The target is an SRPBCC domain-containing protein from Xylaria.

Target sequence: MVSASATIEIARSPAQVRHVFIDFARFHEWCQGPVKAVQTLAPEGRIDIGDKVKVAFGGGISVTAEITENSPAEFRWRASLPGLLKAEHSFQFEESKVTPGSTTFVNSESFTGFLSLLSSGSHDGSSPGFEKFNQSLKQRAERLEES

Starting minibinder sequence: DTSDMTVVFRLAFTDKSGRDQQVLLLARREPDGTVTAVFEAPKGRRTARLTEKQFQQLLAILAWQE

Computed backbone of the complex, before any changes:
């Protein structure tokens, strides 16, 4: 299993940041980077563990992912390309230890490959795509309730 | 033989032993419109023949962090 991550401080509570993130109908309004939209596939927009979302990358390319966690502290989905790989993508909304009342948001993804070809480890370089996503979430969340 | 293929994805990482490793995805487009993909990792390599859509889905998933 190989993983990559990026972390950002957001000047809003974990509940507020999570609320922005899981409002998938409005995801396309703020999300920057390769992902353009997230569409809920369950009735009434349900997002329980086991429900599916369609993640759109643009150019007519999308993948279906299964929700594997939905708690106050973490939203997680798993994308599978049968015979190729599985990708577990985690979005964590943690109380900041740097700034009380703020969020430490962790955006991470781990890959498991077909038949254990992938070794355990963590990505050595930066994750610019995750950083761009994180910055767009920060900007959206911090603009709410502005005066 | 991968000599006529293009590296389309690389992920560098440090394994649990502290060794630098990488994962590569190499690809060649075939005359019939499919893609031959080779996934090279420390534990071995795997070859797959993909549709263009499958190839683009694979790239999209792998490349988000880039």

All structures and binding changes here are a computer model's predictions, not measurements.

The first design makes the replacement D20L in strand 2 of the binder, where D20 lies near the like-charged target D124. Binding with D20L is predicted to hold. Leucine removes the charge and only grazes D124, so the repulsion probably costs little. The starting sequence remains the parent, the best design so far, on which each new one is built.

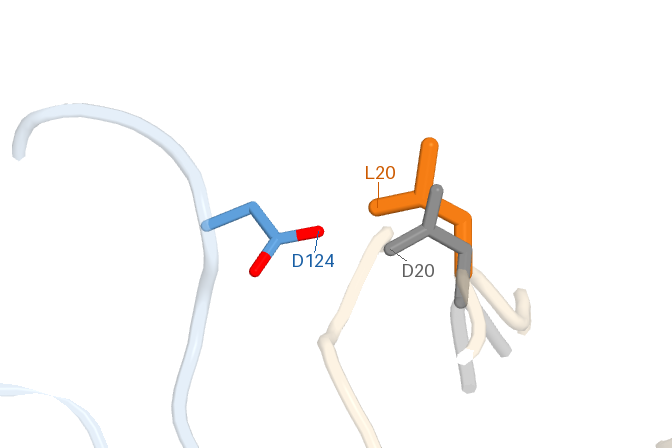
D20L beside target D124, with the old side chain gray, the new one orange and target residues blue. Each close-up shows one of several predicted models, with close polar atoms joined by dashes; only those that persist from model to model count as bonds in the text.

Next is A41F/A60I/L62V. A41, in strand 3, touches target L117; in the helix, A60 meets target F57 and L62 meets target L85 and F111. This set is predicted to underperform the parent by a wide margin. The model cannot place the binder reliably, so there are no contacts to read. Enlarging two alanines may crowd the interface, but no single replacement can be blamed.

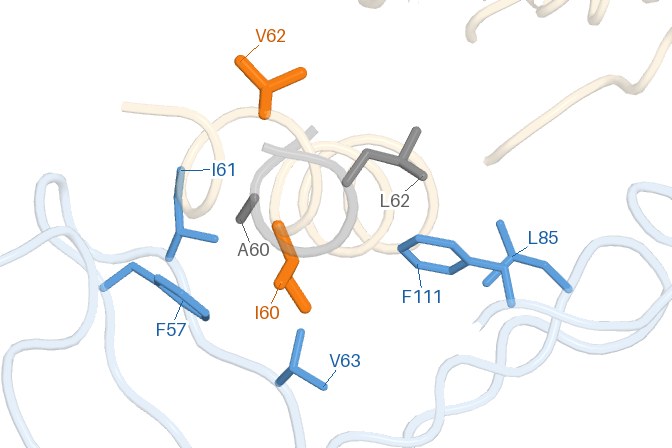
A60I and L62V with target F57, I61, V63, L85 and F111.

L11Y/F13D/Q57H alters strand 1 and the helix. L11 contacts target V2, F111 and H123, and F13 contacts target V2, S119 and G121. Q57 hydrogen-bonds to the backbone of target S62 and rests against V63 and L81. Should these replacements be made, recognition of the target is expected to deteriorate sharply. Again no dependable arrangement emerges, which leaves the cause open.

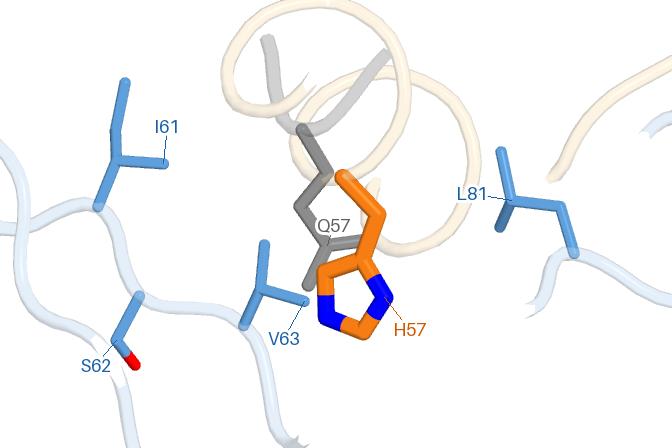
Q57H with target I61, S62, V63 and L81.

L11F/A12R/T14I stays within strand 1. Alongside the L11 contacts, the A12 backbone bonds to target H123 and D124, and T14 bonds to target S122 and D124. With these replacements, the modelled complex seems just as tightly bound. F11 keeps target V2 and H123, R12 keeps both backbone bonds, and I14 keeps the S122 bond while merely touching D124. Main-chain bonding may explain the tolerance for new side chains. The parent is unchanged.

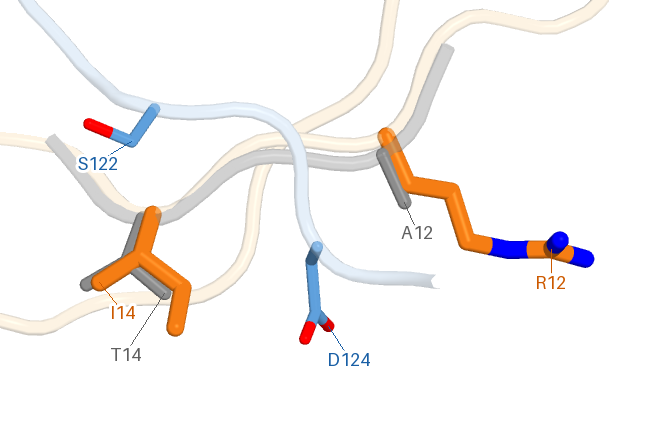
T14I and A12R with target S122 and D124.

I61E changes a helix residue that lies against target V63 and L81. In the model, I61E likely disfavors complex formation. E61 sits by target A87 and F111, close to E109, and the A12 bonds are lost. A carboxylate probably suits neither the nonpolar surroundings nor the acidic neighbor.

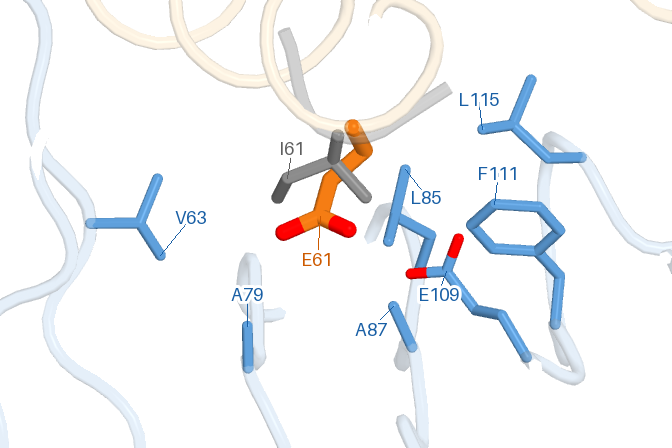
I61E among target V63, L85, A87, E109 and F111.

A41E/Q65M/E66K changes the alanine at target L117 and the last two residues. Q65 touches target A4 and F130 and hydrogen-bonds to H123, and both Q65 and E66 bond to target G129 through the backbone. If this set is introduced, binding is predicted to weaken. The binder shifts: E41 bonds to the backbone of target L118 and S119, M65 adds target F111 but loses its hydrogen bonds, and K66 keeps its bond. The new contacts apparently do not repay those lost, which include the A12 bonds.

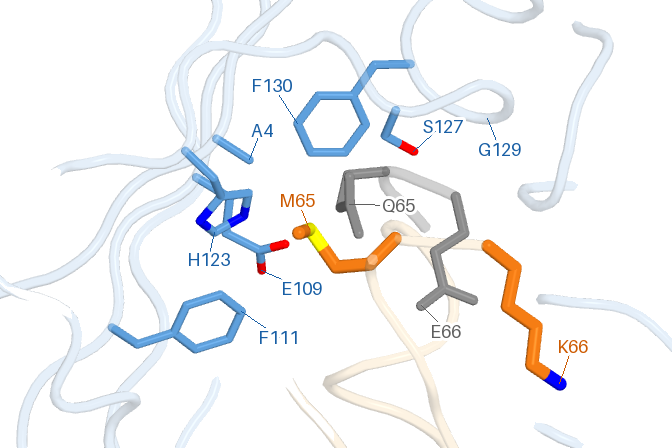
Q65M and E66K with target A4, F111, H123, G129 and F130.

Q57R, alone, replaces the helix glutamine that bonds to target S62 and touches V63 and L81. Predicted binding with Q57R worsens. Of those partners, R57 retains only L81, and the A12 bonds disappear. The shorter, neutral amide probably fits this partly nonpolar site better.

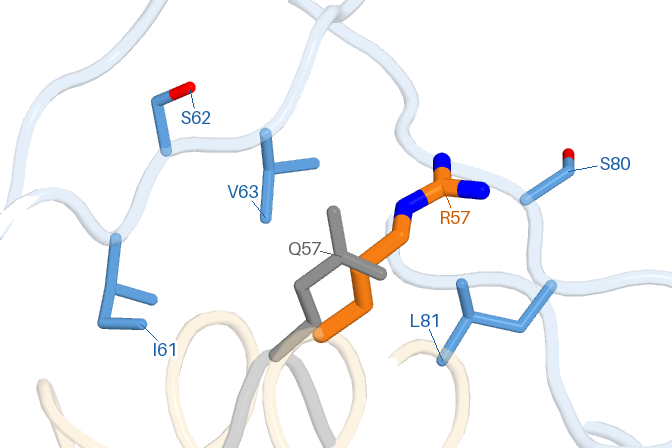
Q57R with target S62, V63 and L81.

F13W enlarges the strand 1 ring that meets target V2, S119 and G121. It is predicted to underperform the parent. W13 touches only target S122, while L11 loses target V2 and A12 loses its bonds. The larger ring may unsettle the strand.

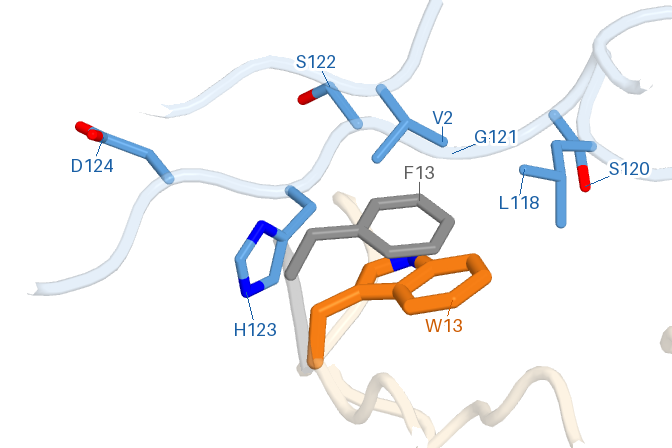
F13W with target V2, G121, S122, H123 and D124.

F13V puts a smaller side chain at the same site by target V2, S119 and G121. Should it be made, recognition is expected to deteriorate. V13 moves to target H123, D124 and G125, and the bonds from A12 to target H123 and from T14 to target D124 are lost. Both single replacements disturb neighboring bonds, suggesting that F13 helps position the strand in this parent.

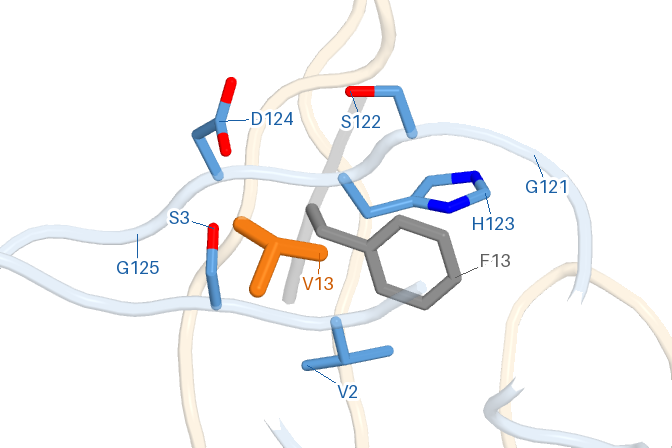
F13V with target V2, G121, H123, D124 and G125.

F39Y/I61M changes strand 3 at target F114 and the helix at target V63 and L81. With this pair, the modelled complex seems more loosely bound. Y39 adds target L115 and L117, with a bond to the L115 backbone, and M61 adds target A79 and L85. Strand 1 loses contacts meanwhile, which may outweigh these local gains.

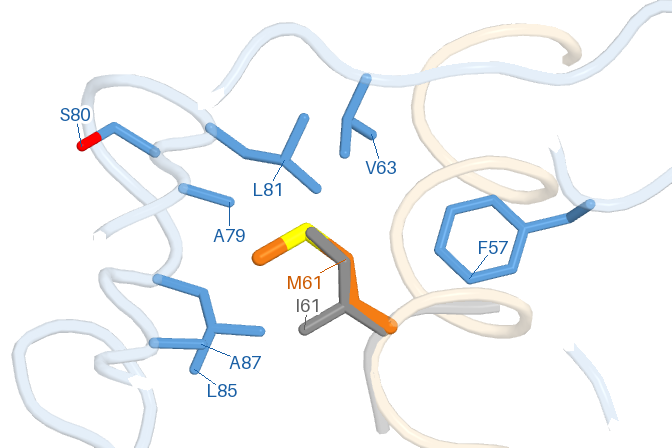
I61M with target V63, A79, L81 and L85.

Q54R changes a helix residue with no lasting target contact. In the model, Q54R likely favors complex formation. R54 lies against target L81 and L84, and binder V23 and A48 gain target L115 and F114, respectively. Arginine's long aliphatic stem can plausibly cover the leucines while its charge stays exposed. This design becomes the parent.

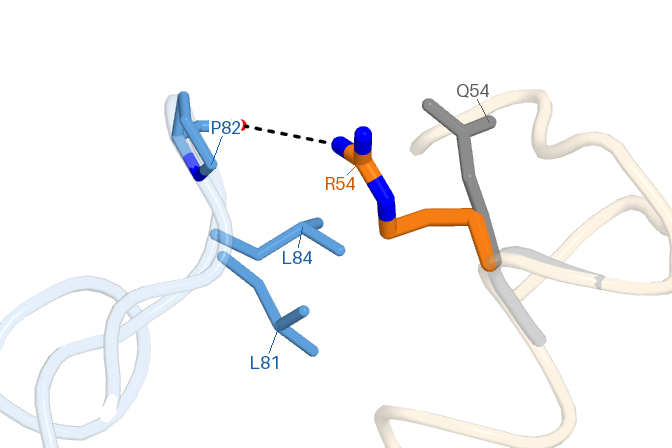
Q54R with target L81, P82 and L84.

V23Q/L58F follows. V23, in strand 2, touches target L115 and L118, and the helix residue L58 touches target L81 and L85. If the pair is introduced, binding is expected to weaken. Q23 bonds to the backbone of target L117 but leaves L115; F58 leaves target L81 and reaches L84, F114 and L115. Strand 1 also loses contacts. Either a polar group among leucines or the bulkier ring could be responsible.

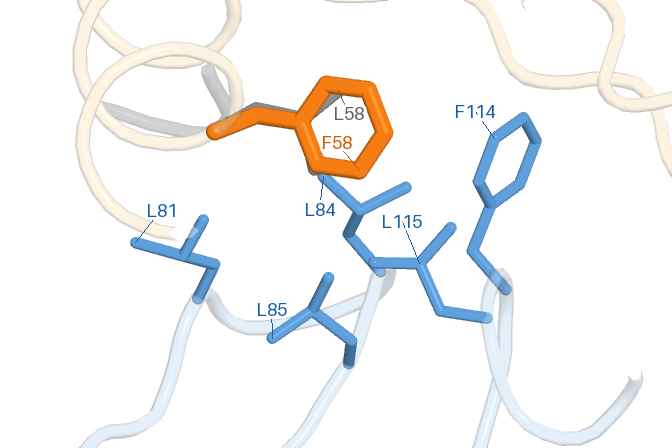
L58F with target L81, L84, L85, F114 and L115.

R46Y/L58F pairs the same replacement at target L81 and L85 with one in strand 4, where R46 lies against target F114 and L117. Predicted binding with this pair worsens greatly. Y46 keeps F114 and bonds to the backbone of target G83 but loses L117, while F58 adds target L84. Binder V23, K43 and A48 lose contacts with target 114–117, so a poorer hold on that stretch may be the cost.

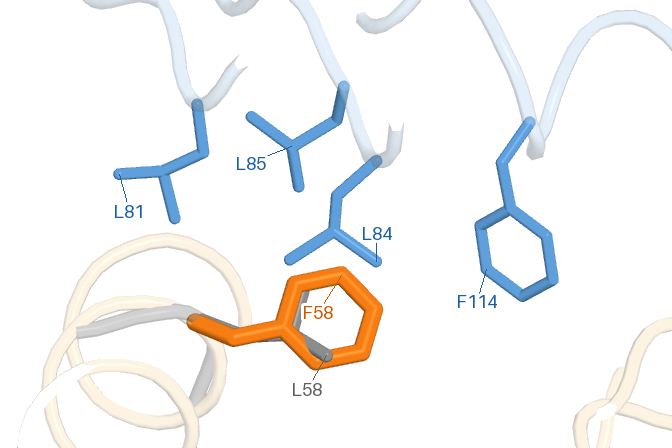
L58F with target L81, L84, L85 and F114.

Q57R/L58I changes adjacent helix residues, the first at target S62, V63 and L81 and the second at target L81 and L85. It is predicted to underperform the parent substantially. R57 keeps all of glutamine's partners this time and I58 adds target L84, though T14 loses its bond to target D124. These contacts do not explain so large a drop.

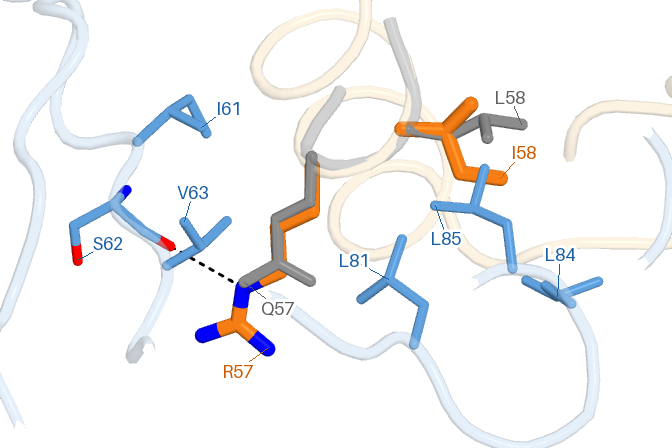
Q57R and L58I with target S62, V63, L81, L84 and L85.

A12F/K16R/E66K changes three residues that bond through their backbones: A12 to target H123, the loop residue K16 to target S120, and E66 to target G129. Should this set be made, recognition is expected to deteriorate markedly. F12 has no lasting contact, R16 touches S120 without the bond, and K66 keeps its bond. Loosening around strand 1 may contribute, though the replacements cannot be separated.

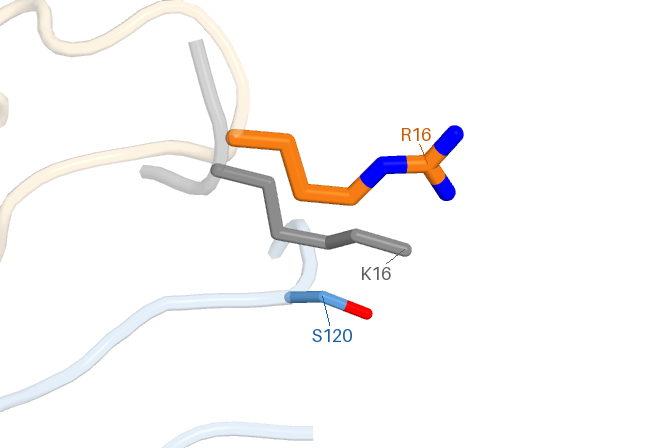
K16R beside target S120.

Q57L/E66R revisits the glutamine bonded to target S62 and the terminal residue bonded to target G129. With this pair, the modelled complex seems much more loosely bound. L57 keeps target V63 and L81 but cannot supply the side-chain hydrogen bond, and R66 keeps the G129 bond. The missing bond may matter, yet every design with a positive residue at 66 also falls behind, always alongside other replacements.

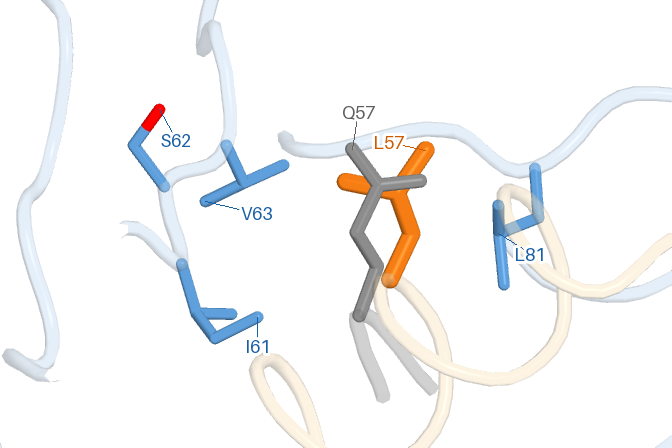
Q57L with target S62, V63 and L81.

F13N/T14I/Q65Y spans strand 1 and the helix end. In the parent, F13 touches target V2, L118 and G121, T14 bonds to target S122 and D124, and Q65 meets target A4, H123, G129 and F130. In the model, this set likely favors complex formation. N13 and I14 largely let go of the target. Y65 hydrogen-bonds to target S3 and E109 and lies against A4, F111, L118 and F130, while binder L25, F39 and R46 gain contacts with target 114–118. A ring tipped with a hydroxyl suits this mixed pocket and may compensate for releasing the strand, although Q65Y is not tested alone. This design becomes the parent.

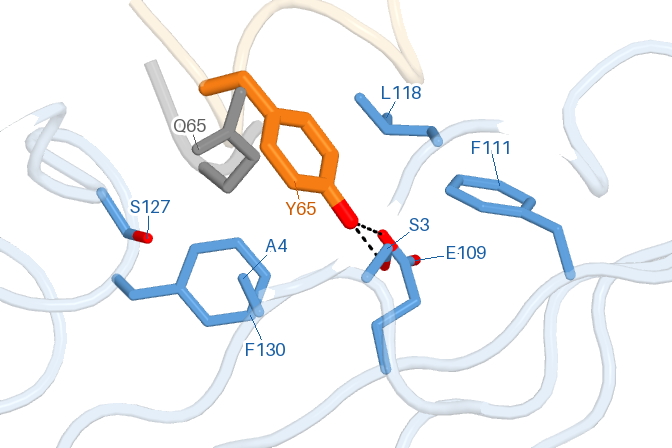
Q65Y with target S3, A4, E109, F111, L118 and F130.

L11R/F39L changes L11, which now only brushes target L118, and F39, which covers target F114, L115, L117 and L118. If the pair is introduced, binding is predicted to improve. R11 bonds to the backbone of target S3, L39 keeps all but L118, and binder R46 gains a bond to the backbone of target F114. The gain may come from the new bonds, a closer fit of the smaller side chain, or both. Both replacements are kept.

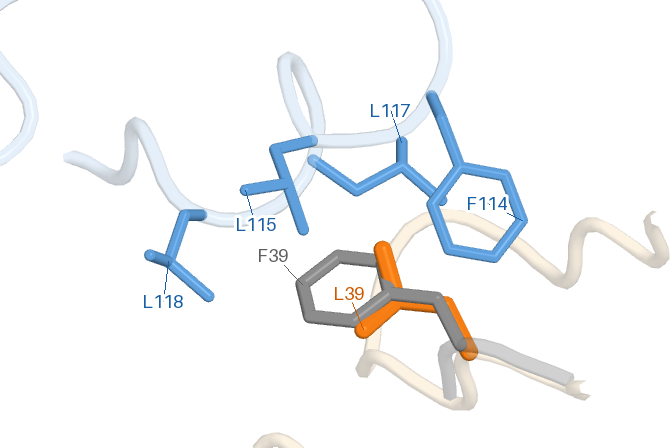
F39L with target F114, L115, L117 and L118.

The best design overall is this last one, carrying L11R/F13N/T14I/F39L/Q54R/Q65Y. It is predicted to bind far better than the start, with a confidently modelled interface.

Final sequence: DTSDMTVVFRRANIDKSGRDQQVLLLARREPDGTVTAVLEAPKGRRTARLTEKRFQQLLAILAWYE

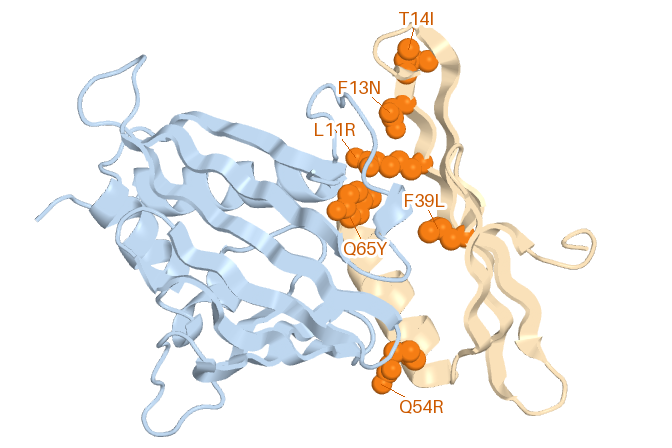
The final complex, with the target pale blue, the binder pale orange and side chains that differ from the start as orange spheres.

The predictions favor a binder that covers the target's nonpolar surface and hydrogen-bonds around its edges. On the binder helix, W64 supplies a large ring against target P34, V35, H89, F130 and F133, though it is never varied. Tyrosine at 65 belongs to the favored combination, reaching target F111 and F130 while bonding to S3 and E109. Positions 58, 61 and 62 carry aliphatic side chains against target L81, F111, F114 and L115. Neutral glutamine is preferred at 57, by the target S62 backbone, and arginine at 54, over target L81 and L84.

On the binder sheet, the favored design sets small or aliphatic residues at 23, 25, 39, 41 and 48 against target F114, L115, L117 and L118, with R46 and R11 bonding to the target backbone. The predictions argue against an acid at 61, arginine at 57, and tryptophan or valine at 13 while strand 1 still holds target 122–124. That hold appears dispensable when the helix end and sheet gain contacts. Replacing L58 or placing a positive charge at 66 is also disfavored, but only on the evidence of combined replacements.